User: The target is a YlbF family regulator from a Clostridiaceae bacterium.

Target sequence: MDVLIKAKELGESLAASPVVKRLRSAETALEADDRGMSLLEDQRLLQMELIKATREKNAEVDLKDIKDMLLGKQKEIDEYPLTHEYMEAKAEFDDLMKNINDIITFAVTGEACSPSKCSSCGGGCSHQ

Starting minibinder: METRREELARLADDLEETLDRYVDSLFERAERSGDEPAPAERRRAALSLMYESFKAFDGVLSFI

The two are predicted to dock like this:
């Protein structure tokens, strides 16, 4: 299948790319770091508390308190090198994958490209 | 303002469903191969979930 061969070649190019190598290095470093993982777990616990509070009757006061704690934890995550690097590497990878998907979609459907690639389009062809 | 809480609840439910579908897709792939996910693969999935949750809640917090 020529299409599947091309897909395999794309995957190999991605795996060798600086974007994917950066992400894999960031994942490995963060997975091994107890403090970085604890920061992310704290954030997840606060997010679950927010979800629980939105479902309860008198949660309006708790929402502001939980929001303040989440914003504080987000700042810690942004300032800690290993979590910051993971977040940036993951964002860059997601952006690359979105651009690849937009290229494929355009080739298959003839629809306009992503806003990041064609600034003159004026309104992205973002579906999802 | 009073409806803002209802919108937050819907966004929180959507986030939970998105995370559940993502986790299910990881296990579906492992089940199709006949192997259980390796420990490292499970840890990578956990990191991806935490990142997706972080992004989704960043938008939700802007509503508060």
């Amino acid at each position: 299948m020529d299409v599947l061969i091309k897909a395999k070649e794309l995957g190999e190019s991605l795996a060798a790319s600086p974007v994917v190598k950066r992400l894999r290095s960031a994942e490995t470093a963060l997975e091994a770091d107890d403090r970085g993982m604890s920061l992310l777990e704290d954030q997840r616990l606060l997010q679950m508390e927010l979800i629980k509070a939105t479902r309860e009757k008198n949660a309006e006061v708790d929402l502001k308190d939980i929001k303040d704690m989440l914003l504080g934890k987000q700042k810690e995550i942004d300032e800690y090198p290993l979590t910051h690097e993971y977040m940036e590497a993951k964002a860059e990878f997601d952006d690359l994958m979105k651009n690849i998907n937009d290229i494929i979609t355009f080739a298959v459907t003839g629809e306009a490209c992503s806003p990041s690639k064609c600034s003159s389009c004026g309104g992205g062809c973002s579906h999802q | 303002m009073e409806t803002r809480r209802e919108e937050l609840a819907r966004l929180a439910d959507d986030l939970e469903e998105t995370l559940d579908r993502y986790v299910d897709s990881l296990f579906e792939r492992a089940e199709r191969s006949g192997d259980e996910p390796a420990p490292a693969e499970r840890r990578r999935a956990a990191l991806s979930l935490m990142y997706e949750s972080f992004k989704a809640f960043d938008g939700v917090l802007s509503f508060i």

Reply: All structures and binding outcomes discussed here are computed predictions, not measurements.

User: Will the target be bound less tightly after R5E/M50L?

Reply: No, about equally tightly in the prediction. The mutations reverse a charge in the binder's first helix and exchange hydrophobic side chains in its second. Neither design is placed reliably on the target, so there are no contacts to compare. The starting design remains the incumbent.

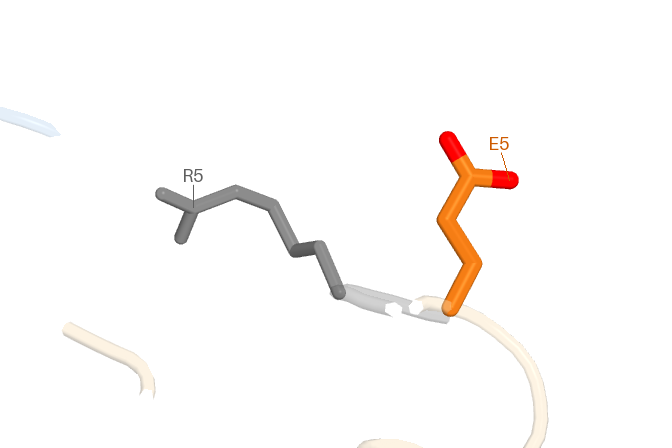
R5E, with the old binder laid onto the new pose, the old side chain gray and the new one orange; target residues, blue in close-ups, are too distant to appear. These views use one predicted model apiece and draw its polar contacts as dashes; the text goes by what most predictions agree on, which may be fewer bonds.

User: Should I prioritize R44A/Y51M when choosing which binders to make?

Reply: No, deprioritize it; predicted binding falls. The binder's second helix gives up a positive charge and an aromatic ring, but without a dependable pose for either design, the cause is unclear.

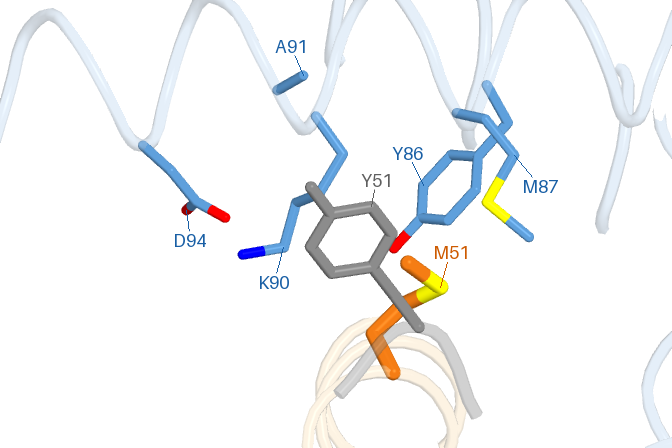
Y51M beside target Tyr86, Met87, Lys90, Ala91 and Asp94.

User: Is E52Q/I64A a stronger binder than the incumbent?

Reply: No, it is predicted to be weaker. Binder Glu52 loses its charge and the terminal Ile64 shrinks. The docking remains uncertain, so contacts cannot explain the decline.

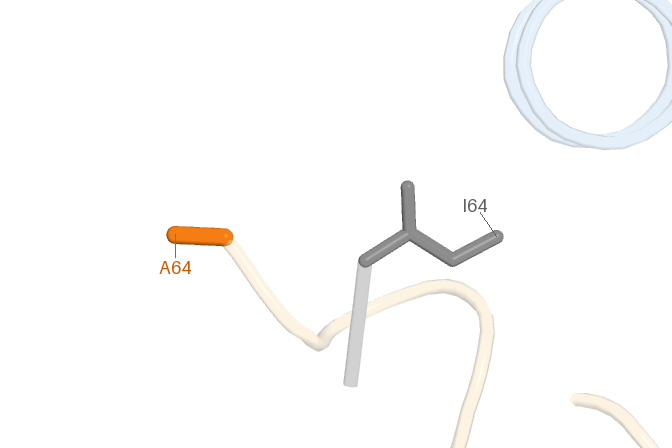
I64A, with the old binder laid onto the new pose and no target residue near enough to draw.

User: Up, down, or flat: binding after L47K/D58Y?

Reply: Down, in the prediction. The binder's second helix trades a leucine for a charged lysine and an aspartate for an aromatic tyrosine. Again, neither design has a pose firm enough to interpret.

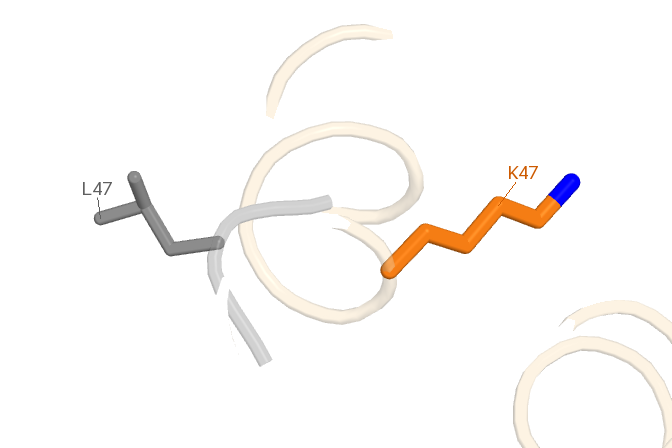
L47K, with the old binder superimposed on the new pose and no target residue within drawing range.

User: Should E41A/F57T be considered a gain-of-binding variant?

Reply: Yes, the predicted gain is large, and the binder now takes a well-defined position. Its Thr57 hydrogen-bonds to target Gln47 and rests against target Leu70, while its Ala41 makes no lasting contact. Threonine offers a hydroxyl and a methyl group, which may suit this partly polar spot better than a bulky phenyl ring. Alanine could also help by favoring the helix, so neither mutation gets sole credit. Both carry forward in the new incumbent.

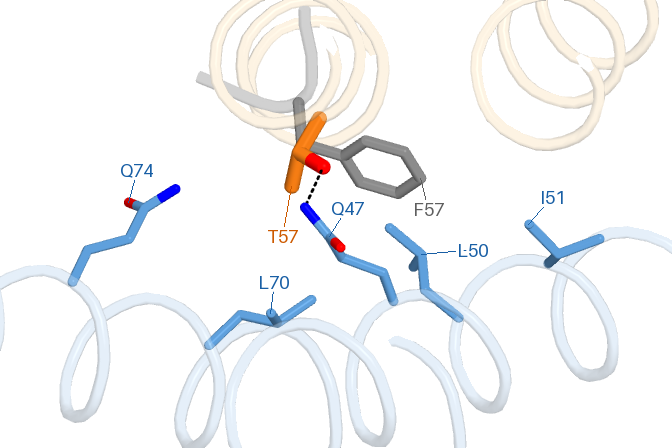
F57T among target Gln47, Leu50, Ile51, Leu70 and Gln74.

User: Will the target be bound less tightly after V60I?

Reply: No, more tightly, according to the prediction. Binder residue 60 lies against target Leu50 both before and after. Isoleucine keeps valine's branching and adds a carbon, so it plausibly fills out the same hydrophobic contact. V60I joins the incumbent.

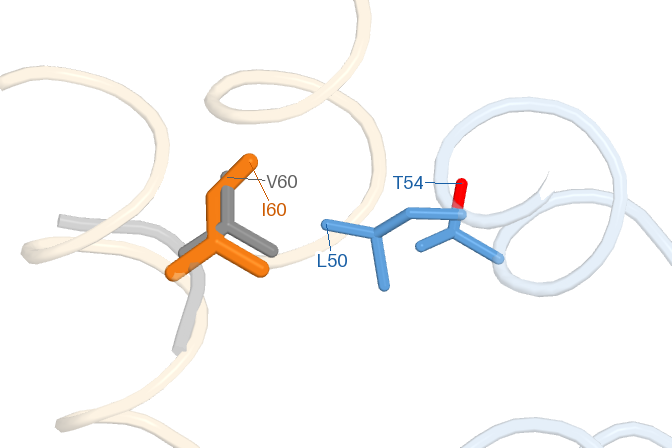
V60I next to target Leu50 and Thr54.

User: Should I prioritize S53L/L61I?

Reply: No, predicted binding falls sharply. In the incumbent, binder Ser53 hydrogen-bonds to target Gln47 through both backbone and side chain. Binder Leu61 nestles among target Leu50, Lys67, Leu70 and Leu71, with a backbone hydrogen bond to that lysine. The variant no longer docks convincingly. Added bulk at 53 or altered branching at 61 could spoil the fit, but this trial cannot separate them.

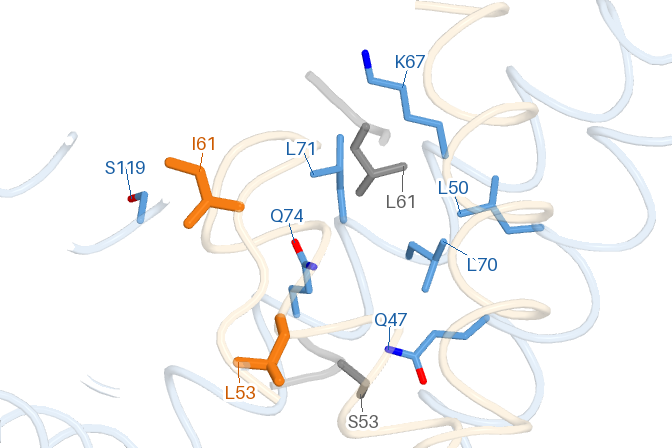
S53L/L61I laid onto the earlier design's pose, near target Gln47, Leu50, Lys67, Leu70, Leu71 and Gln74.

User: Is E16L a stronger binder than the incumbent?

Reply: No, it is modelled as about equivalent. Binder Glu16 touches target Ile51 and forms a salt bridge with target Arg55. Leucine keeps the first contact, loses the bridge and reaches target Met48. The added hydrophobic contact may offset the lost charge pair. The incumbent keeps Glu16.

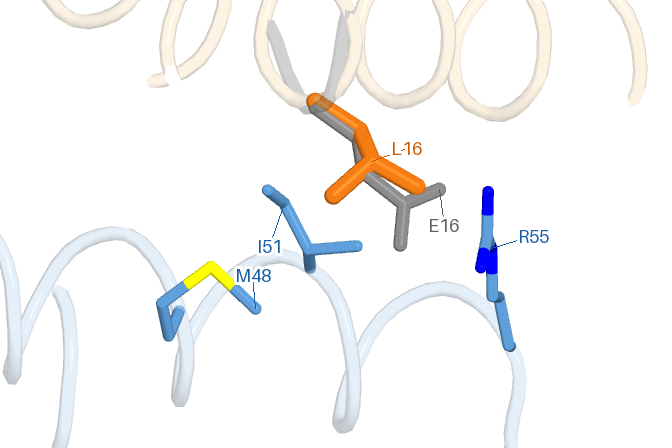
E16L with target Met48, Ile51 and Arg55.

User: Up, down, or flat: binding after L47I/I64V?

Reply: Far down, as computed. Binder Leu47 contacts target Glu27, Glu31 and Tyr86, with a backbone hydrogen bond to the tyrosine. Isoleucine loses that bond and the Glu27 contact, picking up target Leu30 and Met37. Binder Val64 stays against target Leu63 and Lys67 and adds a backbone bond to the latter.

Elsewhere, binder Arg43 moves its salt bridge from target Glu31 to Asp34, and binder Leu19 and Tyr22 part from target Met48 and Arg44, respectively. Branching nearer the backbone at 47 may shift how the binder sits, though I64V could contribute.

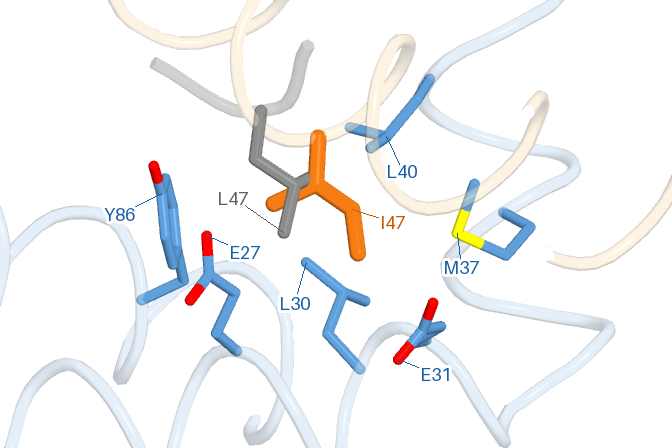
L47I surrounded by target Glu27, Leu30, Glu31, Met37, Leu40 and Tyr86.

User: Should E16R/L61P count as a gain-of-binding variant?

Reply: No, it suffers a large predicted loss, and its placement becomes unreliable. Binder Arg16 puts a positive charge where glutamate pairs with target Arg55. Binder Pro61 removes the leucine that meets target Leu50, Lys67, Leu70 and Leu71, and proline tends to disrupt helices. Either change could be damaging.

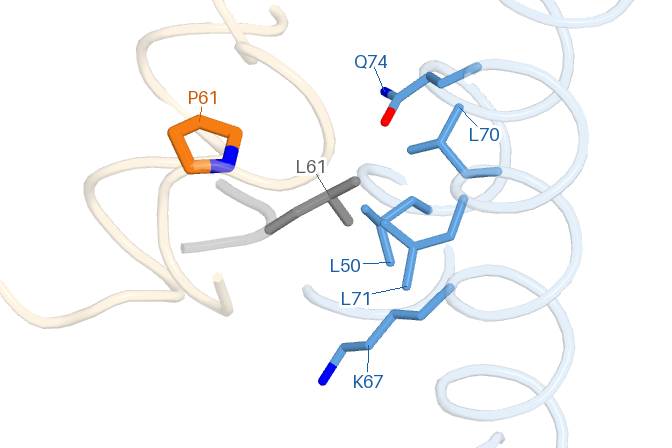
L61P with target Leu50, Lys67, Leu70, Leu71 and Gln74.

User: Will the target be bound less tightly after S53A/D58Q?

Reply: No, tighter binding is predicted. Binder Ala53 keeps the backbone hydrogen bond to target Gln47 but lacks serine's side-chain bond. Binder Gln58 only grazes target Gln74, to which the aspartate hydrogen-bonds. Meanwhile, binder Phe54 leaves target Gln43 and gains packing and a backbone bond with target Gln74, binder Leu47 reaches target Leu30, and binder Glu52 is no longer close to the like-charged target Asp94.

Both new residues favor helices more than the old ones, so a steadier, better-seated helix may outweigh the lost bonds. The pair enters the incumbent together.

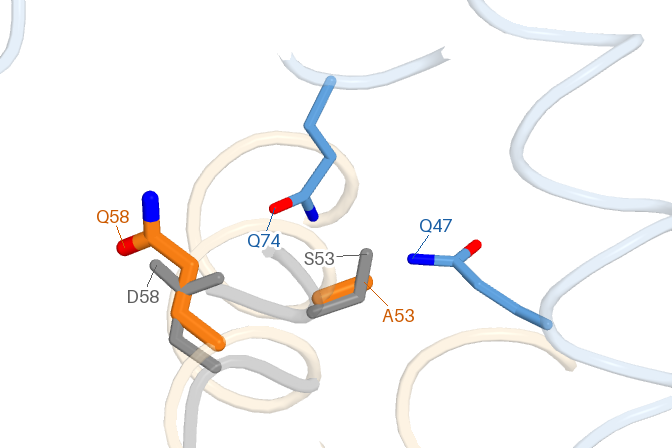
S53A/D58Q alongside target Gln47 and Gln74.

User: Should L8K/T57S be a priority to make?

Reply: No, expected binding drops steeply. Binder residue 8 touches target Thr54 as either leucine or lysine. Binder Ser57 retains the hydrogen bond to target Gln47 and leans on that residue, but loses target Leu70. Binder Tyr51 and Phe54 also shed some contacts. Threonine's methyl group may matter, though the new charge at 8 is another possible cause.

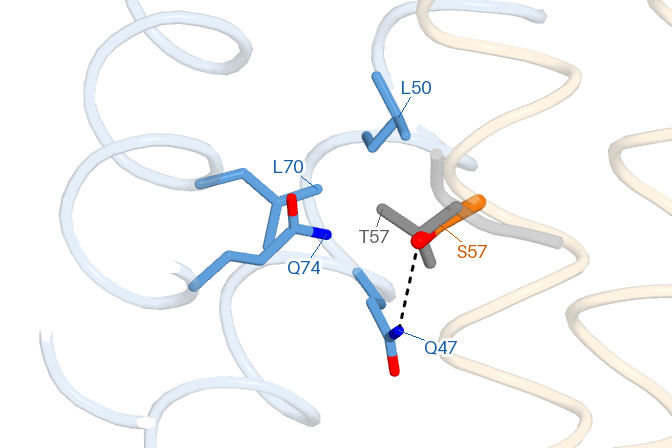
T57S near target Gln47, Leu50, Leu70 and Gln74.

User: Is E7K/F54S a stronger binder than the incumbent?

Reply: No, the two are predicted to be about equivalent. Binder residue 7 has no persistent target contact in either. Binder Phe54 lies against target Gln74, Ile77 and Met87, whereas serine gives these up and hydrogen-bonds to target Gln43. Binder Tyr51 also loses target Tyr86. The new polar bond may compensate, or the ring may contribute less than its contacts suggest. The incumbent stands.

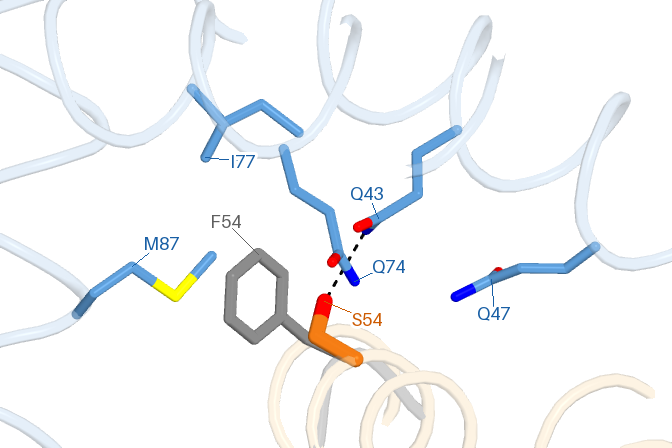
F54S among target Gln43, Gln47, Gln74, Ile77 and Met87.

User: Up, down, or flat: binding after I60F/L61Q?

Reply: Down, by a wide predicted margin. Binder Phe60 keeps target Leu50 and adds Thr54. Binder Gln61 holds on to target Lys67 and Leu71 but loses Leu70, and binder Tyr51 and Phe54 lose contacts too. A polar amide probably suits this leucine-rich patch poorly, although the larger ring at 60 could also displace the helix.

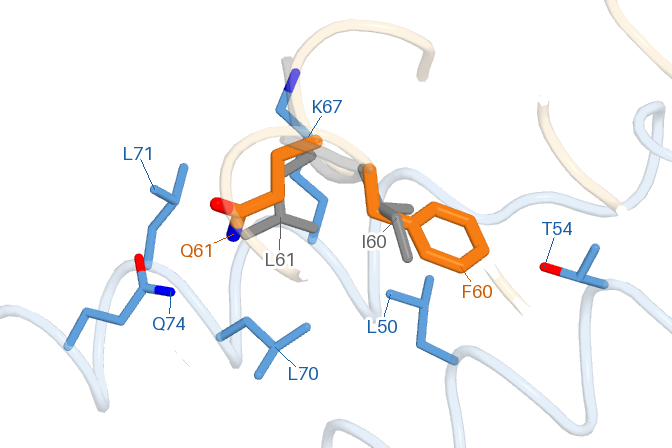
I60F/L61Q with target Leu50, Thr54, Lys67, Leu70, Leu71 and Gln74.

User: On the current incumbent, should E16L be considered a gain-of-binding variant?

Reply: No, its predicted effect is neutral. As before, binder Leu16 keeps target Ile51 and exchanges the salt bridge to target Arg55 for contact with target Met48. The trade appears roughly even in both backgrounds, and the mutation is not kept.

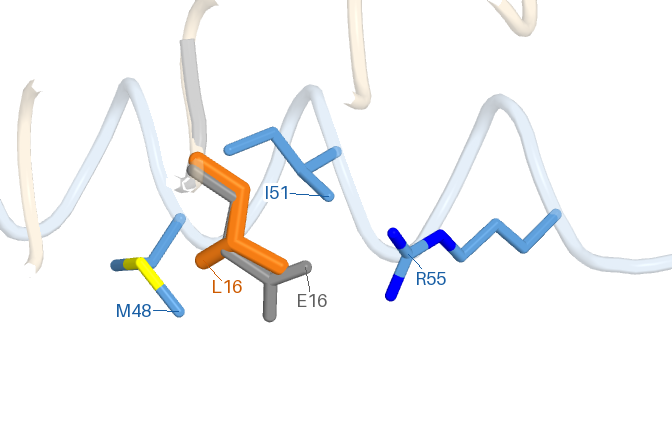
E16L beside target Met48, Ile51 and Arg55.

User: Will the target be bound less tightly after L15V/M50V?

Reply: Yes, much less tightly in the prediction. Binder Val15 still touches target Ile51, as leucine does. Binder Met50 spans target Leu40, Tyr86 and Met87, but valine reaches only Leu40, and neighboring contacts rearrange. Both replacements are shorter and less favorable in helices, so lost reach or lost stability at either position could be responsible.

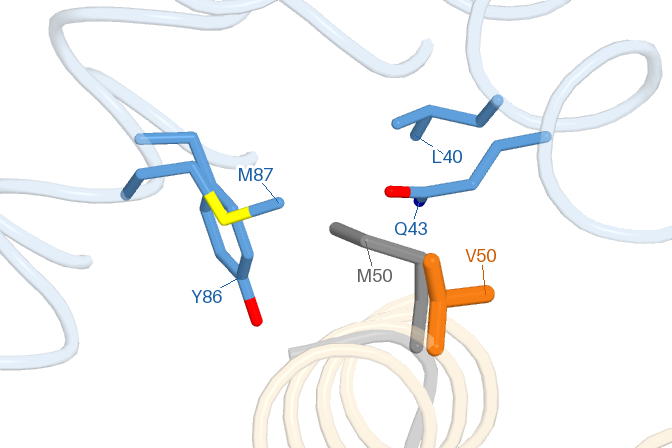
M50V near target Leu40, Gln43, Tyr86 and Met87.

User: Should I prioritize A12Q/L47I?

Reply: No, deprioritize it; computed binding falls a long way. Binder Ala12 sits against target Thr54, while glutamine hydrogen-bonds to it and touches target Arg55. Binder Ile47 again loses target Glu27 and the backbone bond to target Tyr86, and gains target Met37. Binder Ser48 loses its hydrogen bond to target Lys90, although new polar contacts appear elsewhere. Two large losses involving L47I cast suspicion on it, but neither trial isolates it.

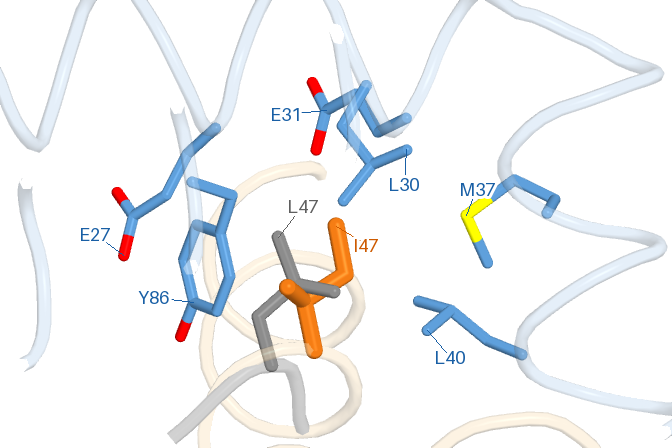
L47I with target Glu27, Leu30, Glu31, Met37, Leu40 and Tyr86.

User: Is L19A/Y51F a stronger binder than the incumbent?

Reply: No, it is predicted to be far weaker. Binder Leu19 rests on target Gln47 and Met48, and alanine keeps neither contact. Binder Phe51, lacking tyrosine's hydroxyl, retains target Met87 and Lys90 but loses Tyr86. That contact also disappears with the neutral E7K/F54S, which hints that the gap at 19 matters, without ruling out a role for the hydroxyl.

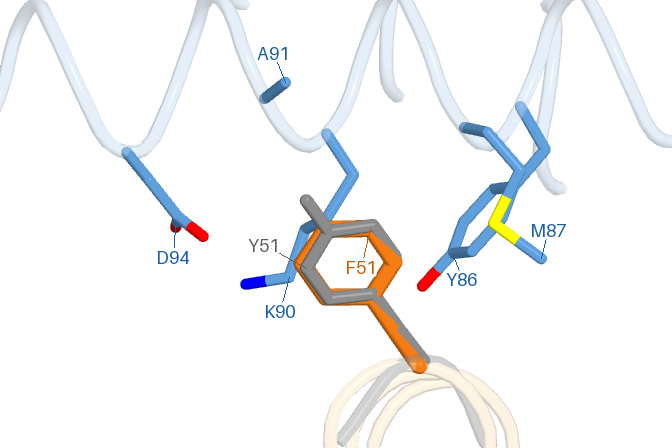
Y51F against target Tyr86, Met87, Lys90, Ala91 and Asp94.

User: Up, down, or flat: binding after L15K?

Reply: Sharply down, in the prediction. Binder Leu15 makes a hydrophobic contact with target Ile51, and with lysine there the binder has no trustworthy pose. As the only mutation, L15K accounts for the loss, probably because burying a charge against a nonpolar side chain is costly.

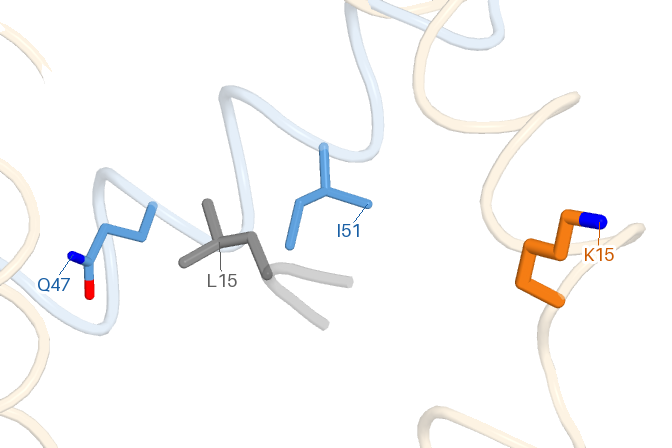
L15K laid onto the earlier design's pose, beside target Gln47 and Ile51.

User: Which design is best overall?

Reply: The incumbent carrying E41A/S53A/F57T/D58Q/V60I. It is predicted to bind far better than the starting design, with a confidently modelled interface.

Final sequence: METRREELARLADDLEETLDRYVDSLFERAERSGDEPAPAARRRAALSLMYEAFKATQGILSFI

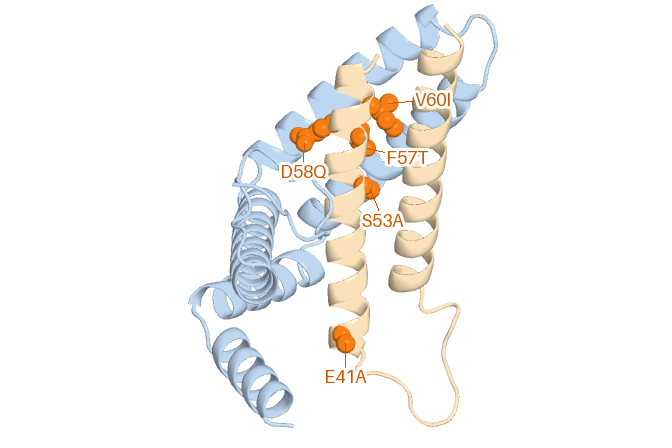
The whole final complex, with the target pale blue, the binder pale orange and side chains that differ from the start as orange spheres.

User: What does this target want from a binder?

Reply: The predictions favor two helices presenting well-fitted hydrophobic side chains, supported by a few polar contacts. On the binder's first helix, Leu15 covers target Ile51 and Leu19 meets target Gln47 and Met48. Binder Asp13 and Glu16 pair with target Arg55, though leucine serves about as well at 16.

On the second helix, binder Leu47, Met50 and Tyr51 gather around target Tyr86, and the small, partly polar Thr57 links target Gln47 and Leu70. Isoleucine is favored over valine at binder position 60, against target Leu50, and binder Leu61 fits the patch formed by target Lys67, Leu70 and Leu71. The helix-friendly binder residues Ala53 and Gln58 are favored as a pair, while the ring at 54 appears replaceable.

The clearest thing to avoid is lysine at binder position 15. The predictions also disfavor variants that replace Leu47 or Leu61, even with isoleucine, or shorten Leu19, Met50 or Thr57. Those warnings are less certain, because each comes from mutations made in pairs.